Fitting a nanobody to a DUF1905 domain-containing protein

How can one binder cover oily side chains while satisfying the charged and polar groups beside them? This site on the target, a DUF1905 domain-containing protein from Alphaproteobacteria, mixes both along a helix and an adjoining loop. All structures and binding effects here are computed rather than measured, and may be mistaken.

Target sequence: MKGRSALPLVETLTHTGPLWRWTGESGSGTWHFLTIDGEAGEALSGTAVMRKLEGTSRGFGSIKVKARIGESAFATSVFPSRSGNGWLLPIKAAVRKAEGLAEGDIVEVMLEF

Starting nanobody: QVQLQESGGGSVQPGGSLTLSCAASGYSLSKYVNGWFRQAPGKENEGVAAITPSSGYTTYADSVKGRFTISRDNAKDTVYLRMNSLKPEDTAIYYCASVEINFRSGEDFDYWGQGTQVTVSS

Here is the predicted structure of the unmutated complex.
């Protein structure tokens, strides 16, 4: 018990997939996403269900995650995909610049939530 | 007709065990995330456990970890909650709920059960 670790045993889930770009219909801007599907996507969906069961939320919402890509660590929210597969993780310009990421690159991300 | 139906509730003494079932009819569970929640008299709803359809990823409330196990049998379209080492604070009505894995932001559960009573008392 000594050492006073504040960290519980939390699984870090890894996901690998292509960075893709989306431009809003109104021309409101360009977004870059990873789609988190497969095992990590299911874990997010199970987490969302648990939080809906616990909260006073009127519907399923975003999940706050801690993410790491290469040497960049950041906190953000993931959202259920409108197309029905997985969760969208936005990758902001600062992270893309720091890690040298462009549309089409295959990116590995580690997630905690 | 589509519905979820809980069963298996009852009265047990502290330290006892119960297994709850949540049977789906009129649809297949194979693409659904399923969860259990409970409500004790005068208290807010508490999420208990959830399980995903393909990978079987499970989550548990801290208050039940190590004592409760959620599982699913897709061939029977049934989700189970095995409850061991029951305590008086586990006394509640237990409900199951189901939502398609590809739910959208802002949506609610697709199906709800009617509840089954679990009472743990000496």
């Amino acid at each position: 018990m000594k050492g006073r670790s504040a960290l519980p045993l939390v699984e870090t889930l890894t996901h690998t997939g292509p960075l893709w770009r989306w431009t809003g219909e109104s021309g409101s801007g360009t977004w870059h996403f990873l789609t988190i599907d497969g095992e990590a996507g299911e874990a997010l969906s199970g987490t969302a269900v648990m939080r809906k069961l616990e909260g006073t939320s009127r519907g399923f919402g975003s999940i706050k995650v801690k993410a790491r890509i290469g040497e960049s660590a950041f906190a953000t929210s993931v959202f259920p995909s409108r197309s029905g597969n997985g969760w969208l993780l936005p990758i902001k310009a600062a992270v893309r610049k720091a890690e040298g990421l462009a549309e089409g690159d295959i990116v590995e991300v580690m997630l905690e939530f | 007709q589509v519905q979820l139906q809980e069963s298996g509730g009852g009265s047990v003494q502290p330290g006892g065990s119960l297994t709850l079932s949540c049977a789906a009819s009129g649809y297949s569970l194979s693409k659904y995330v399923n969860g259990w929640f409970r409500q004790a008299p005068g208290k807010e709803n508490e999420g208990v456990a959830a399980i995903t359809p393909s990978s079987g990823y499970t989550t548990y409330a801290d208050s039940v970890k190590g004592r409760f196990t959620i599982s699913r049998d897709n061939a029977k379209d049934t989700v189970y909650l095995r409850m061991n080492s029951l305590k008086p604070e586990d006394t509640a009505i237990y409900y199951c709920a189901s939502v398609e894995i590809n739910f959208r932001s802002g949506e609610d559960f697709d199906y709800w059960g009617q509840g089954t009573q679990v009472t743990v008392s000496s």

Numbering is sequential along each chain, with no antibody scheme. Every step edits the template, meaning the best nanobody so far.

Step 1. What do Pro53Arg in CDR2 and Val99Ile in CDR3 do?

Prediction: Computed binding drops sharply. In the template, Pro53 grazes target Glu42 and Val99 rests against target Phe60. The variant cannot be placed reliably, so neither edit can be singled out.

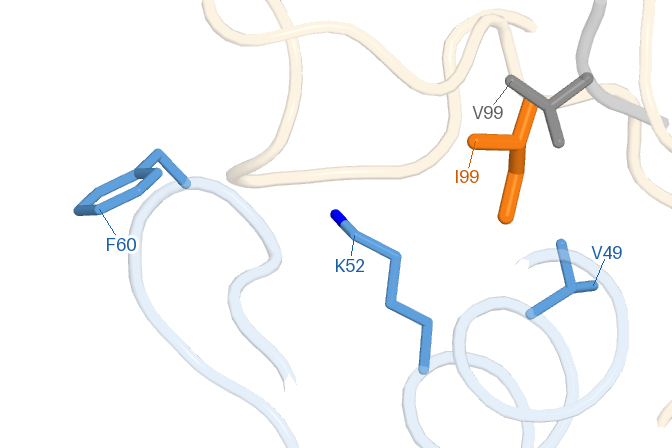
Val99Ile near target Val49, Lys52 and Phe60, with the old side chain gray, the new one orange and target residues blue. The close-ups each come from a single predicted structure, whose polar contacts are dashed; the discussion ignores those that don't recur across predictions.

Step 2. How do Thr59Asn in CDR2 and Phe103Ile and Asp108Ile in CDR3 fare?

Prediction: The variant ranks far lower, with no dependable pose. Thr59 had met target Met50, Phe103 had nestled among target Ser45, Ala48, Phe60, Pro80 and Trp87, and Asp108 had formed a salt bridge with target Lys52. Losing the ring and the charge together is plausibly costly.

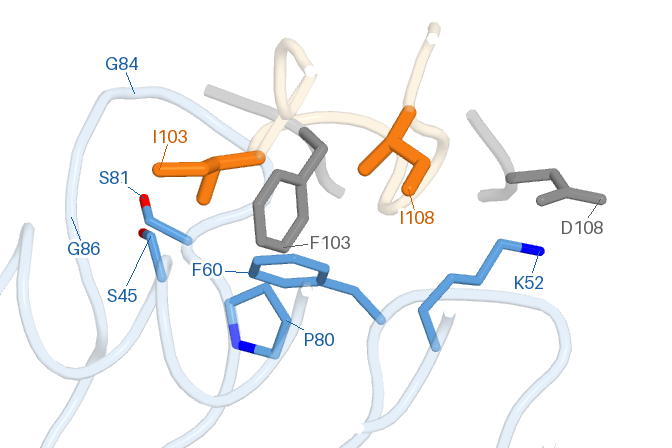
Phe103Ile and Asp108Ile near target Lys52, Phe60 and Pro80.

Step 3. What follows from Ala50Met in CDR2 with Phe103Tyr?

Prediction: Computed binding goes down. The new methionine packs against target Gly46 and Met50. Tyr103 hydrogen-bonds to target Ser45, but the pose shifts and the ring loses its nonpolar partners, a loss the new contacts apparently do not repay.

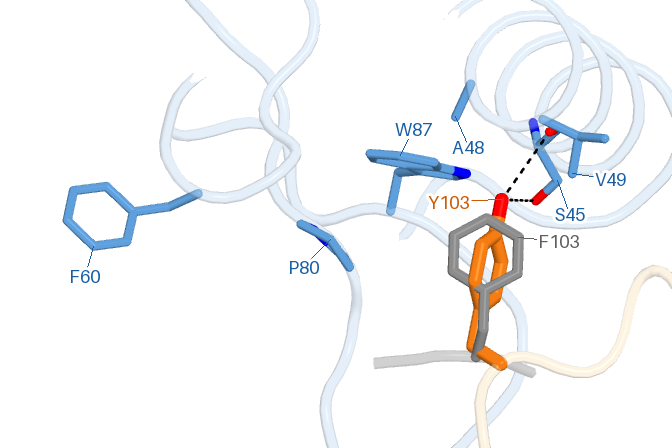
Phe103Tyr near target Ser45, Phe60 and Trp87.

Step 4. What if Pro53Arg accompanies Asn102His in CDR3?

Prediction: This pair ranks far lower. Asn102 had lain against target Gly84, and Pro53 near target Glu42. No trustworthy pose emerges to explain the fall.

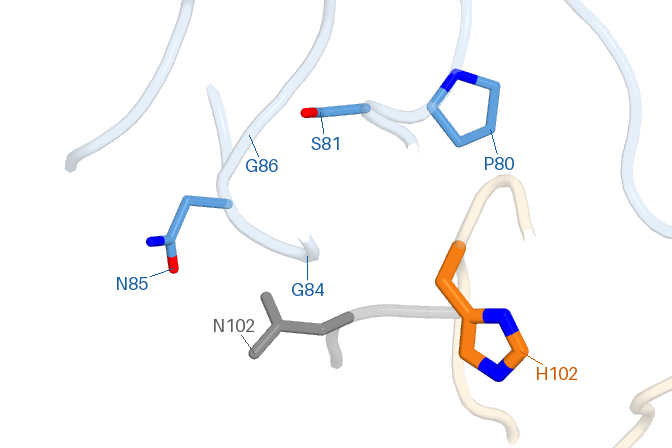
Asn102His laid onto the template's pose, near target Gly84 and Asn85.

Step 5. And Asn102His with its neighbor Ile101Val?

Prediction: Computed binding holds about level, so the template stays. Val101 packs against target Glu42 and bonds through its backbone to target Ser45, both only brushed before. His102 adds a hydrogen bond to the backbone of target Gly84. Extra contacts need not raise the rank.

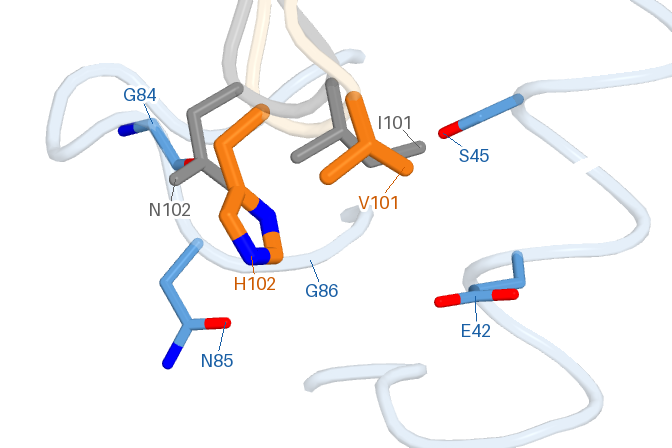
Asn102His and Ile101Val near target Glu42, Ser45 and Gly84.

Step 6. What comes of Ser54Gly and Ser55Lys in CDR2 with Arg104Leu in CDR3?

Prediction: Computed binding falls steeply, leaving no reliable pose. Both serines had hydrogen-bonded to target Glu42, while Arg104 only skimmed the target. Hydroxyls suit a carboxylate, so their removal is a likely cause, though it is not isolated.

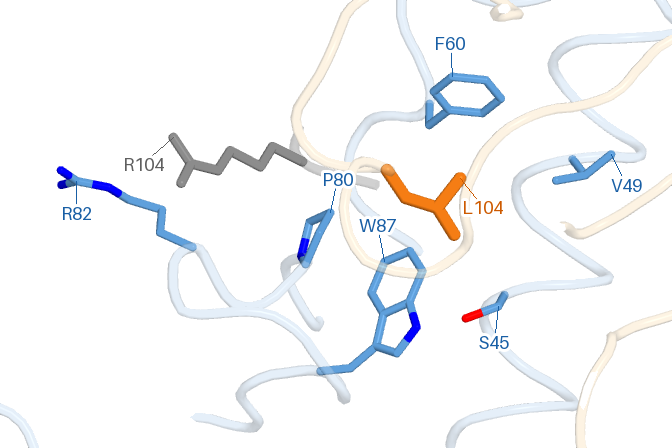
Arg104Leu near target Phe60, Pro80 and Arg82.

Step 7. How does Thr52Leu in CDR2 perform with Val99Leu?

Prediction: It ranks far below the template, and its placement is uncertain. Leucine cannot reproduce the hydrogen bond from Thr52 to target Glu42, and extra bulk at position 99 might disturb packing against target Phe60.

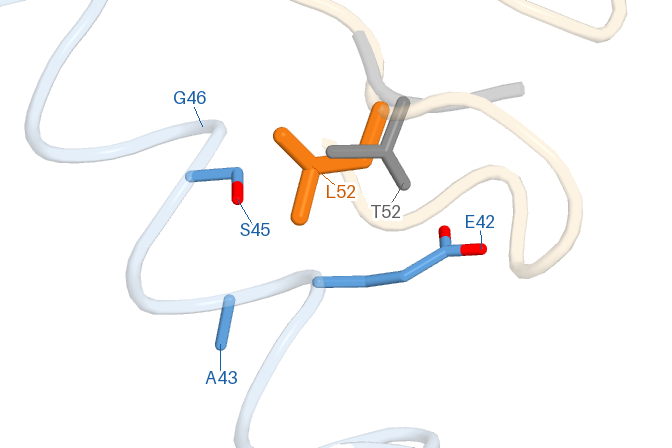
Thr52Leu laid onto the template's pose, near target Glu42 and Ser45.

Step 8. What happens with Val33Asp in CDR1, Asn102His and Phe103Pro?

Prediction: Computed binding goes up, and this becomes the template. Position 33 still meets target Val49, but the pose shifts. Where Asn102 touched target Gly84, His102 packs against target Pro80, Asn85, Gly86 and Trp87 and hydrogen-bonds to target Ser45 and the loop's backbone. Pro103 gives up most of the phenyl ring's contacts, keeping target Pro80 and gaining target Arg82. Histidine, both aromatic and polar, may take over the anchoring role, though credit belongs to the set.

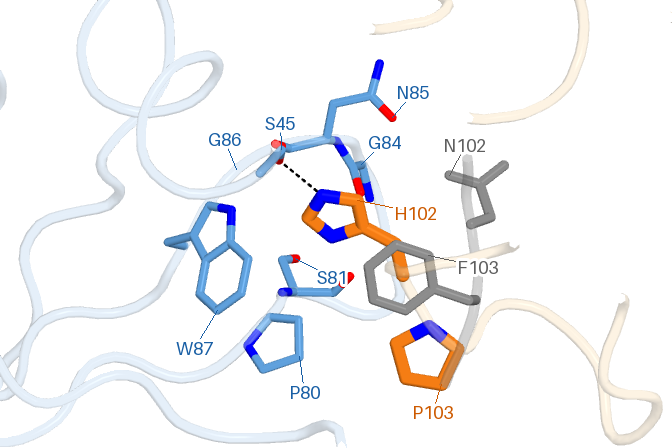
Asn102His and Phe103Pro near target Ser45, Pro80 and Trp87, with the old binder laid onto the new pose.

Step 9. What do Glu100Gly and Arg104Thr do in CDR3?

Prediction: The design ranks far lower and lacks a credible pose. Glu100 had bonded through its backbone to target Lys52, and Arg104 had hydrogen-bonded to target Gly84 and Asn85. Glycine may loosen CDR3, and threonine may be too short to reach.

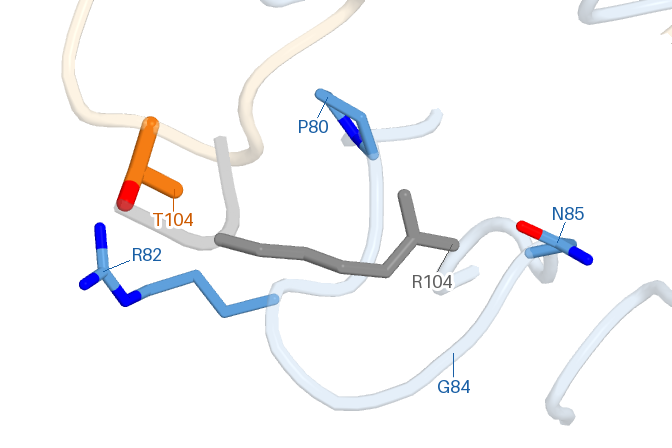
Arg104Thr laid onto the template's pose, near target Arg82, Gly84 and Asn85.

Step 10. What about Ser55Asp and Tyr57His in CDR2 with Pro103Thr?

Prediction: Computed binding goes far down, with no settled pose. Aspartate would put negative charge beside target Glu42, where Ser55 offered a hydrogen bond. The packing of Tyr57 against target Glu42 and Ala43, and of Pro103 against target Pro80 and Arg82, may also suffer.

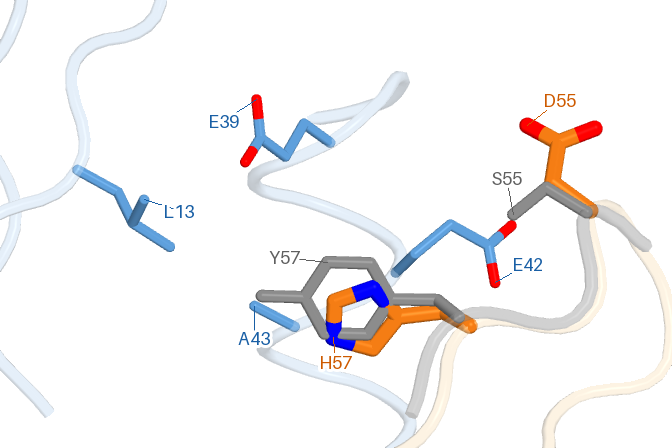
Tyr57His and Ser55Asp near target Glu39, Glu42 and Ala43.

Step 11. Where do Gly56Met and Tyr57Ala in CDR2 lead?

Prediction: They rank much lower. Met56 packs against target Glu42, which glycine hardly reached, but Ala57 loses target Ala43 and Thr52 stops packing against the glutamate. The tyrosine ring, glycine's backbone freedom or both may matter.

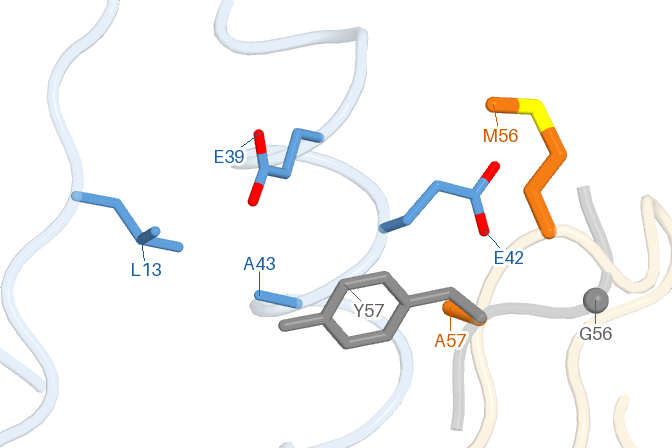
Tyr57Ala and Gly56Met near target Glu42 and Ala43.

Step 12. What is the effect of Asn34Tyr in CDR1 with Gly56Thr?

Prediction: Computed binding declines heavily. Both positions remain marginal, near target Val49 and Glu42 respectively. Yet hydrogen bonds vanish from Ser55 to target Glu42 and from His102 to target Ser45, suggesting an indirect effect on loop shape.

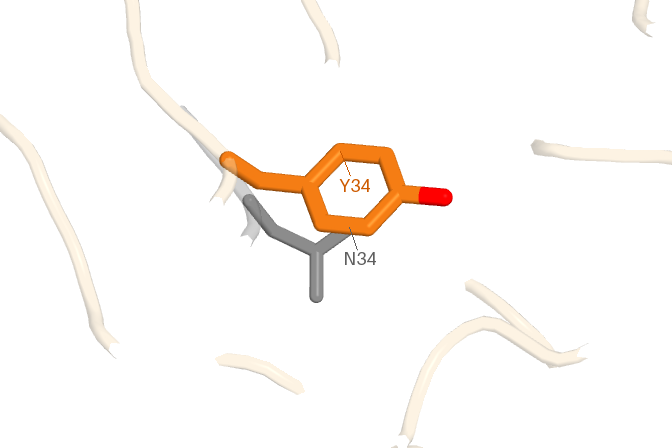
Asn34Tyr, with no target residue close enough to draw.

Step 13. How do Pro53Arg and Ile101Val fare together?

Prediction: The pair ranks higher and is carried forward. Arg53 hydrogen-bonds to target Asn85, where proline had no steady partner. Val101 keeps target Ala48 and Val49, trading target Trp87 for the helix's Ser45 and Lys52. Both edits appeared in variants that were not kept, so their value seems to depend on the pose and accompanying edits.

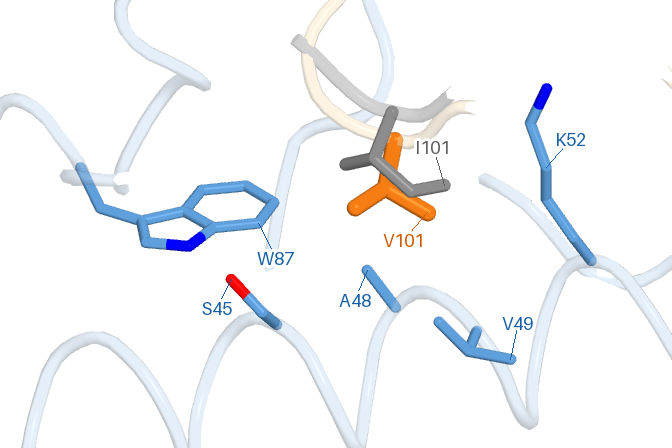
Ile101Val near target Ala48, Val49 and Trp87.

Step 14. What results from Arg53Lys with Phe109Lys in CDR3?

Prediction: Computed binding rises, giving a new template. Lys53 only brushes target Asn85, losing the hydrogen bond, and position 109 has no steady contact before or after. These contacts do not explain the gain, although framework Asn45 and Trp112 newly meet target Glu54 and Leu53, respectively.

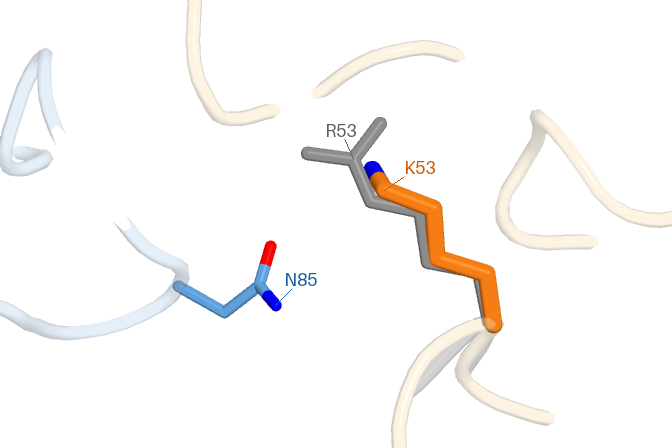
Arg53Lys near target Asn85.

Step 15. What do Asp33Glu in CDR1 and Ser105Arg in CDR3 bring?

Prediction: The rank is essentially unchanged, and neither edit is kept. Position 33 still lies against target Val49, and position 105 still hardly reaches target Arg82. Ser54 loses its hydrogen bond to target Glu42 without evident cost.

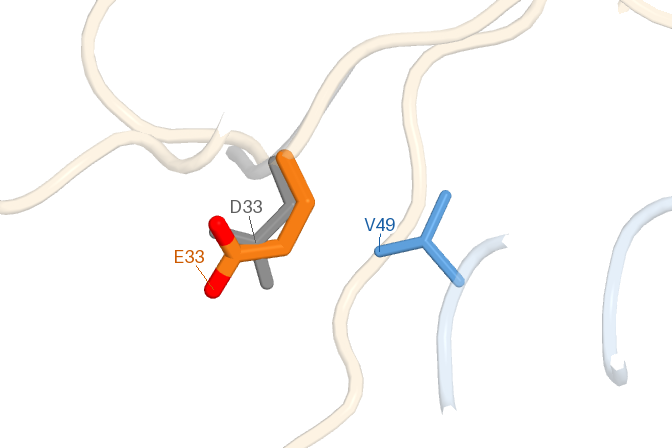
Asp33Glu near target Val49.

Step 16. How do Tyr57Pro, Arg104Ser and the CDR3 edit Asp110Glu compare with the template?

Prediction: They rank far lower. Glu110 preserves the salt bridge to target Lys52, so suspicion falls on the others. Ser104 loses arginine's hydrogen bonds to target Arg82 and Gly84, Pro57 loses target Ala43, and nearby Ser55 no longer bonds to target Glu42.

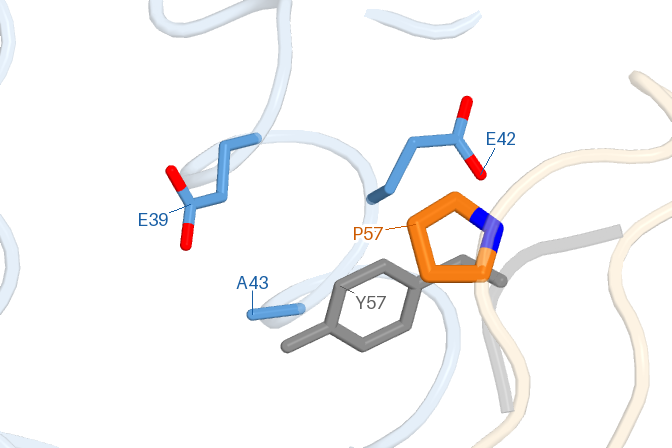
Tyr57Pro near target Glu39, Glu42 and Ala43.

The best design comes from step 14 and ranks far above the start. It carries Val33Asp, Pro53Lys, Ile101Val, Asn102His, Phe103Pro and Phe109Lys.

Final sequence: QVQLQESGGGSVQPGGSLTLSCAASGYSLSKYDNGWFRQAPGKENEGVAAITKSSGYTTYADSVKGRFTISRDNAKDTVYLRMNSLKPEDTAIYYCASVEVHPRSGEDKDYWGQGTQVTVSS

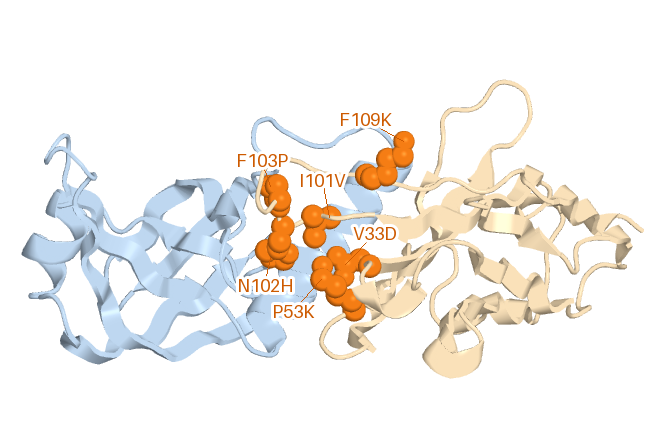
The final complex, with the target pale blue, the binder pale orange and side chains that differ from the start as orange spheres.

What does this target want? Around target Glu42, the predictions favor small hydroxyl side chains at binder positions 52 and 55, with Ser54 seemingly less critical, followed by Gly56 and an aromatic Tyr57. Along the target helix, compact Ala50, Val99 and Val101 cover target Val49, framework Phe37 and Trp112 cover target Leu53, and acidic Asp110 pairs with target Lys52. Against the target's stretch from Pro80 to Trp87, they favor His102 for packing and hydrogen bonding, a rigid Pro103, and the long reach of Arg104.

They disfavor combinations that strip the CDR2 hydroxyls, put charge at position 55, enlarge Gly56, replace Tyr57 or shorten Arg104. Because those edits always come with others, each warning remains an inference.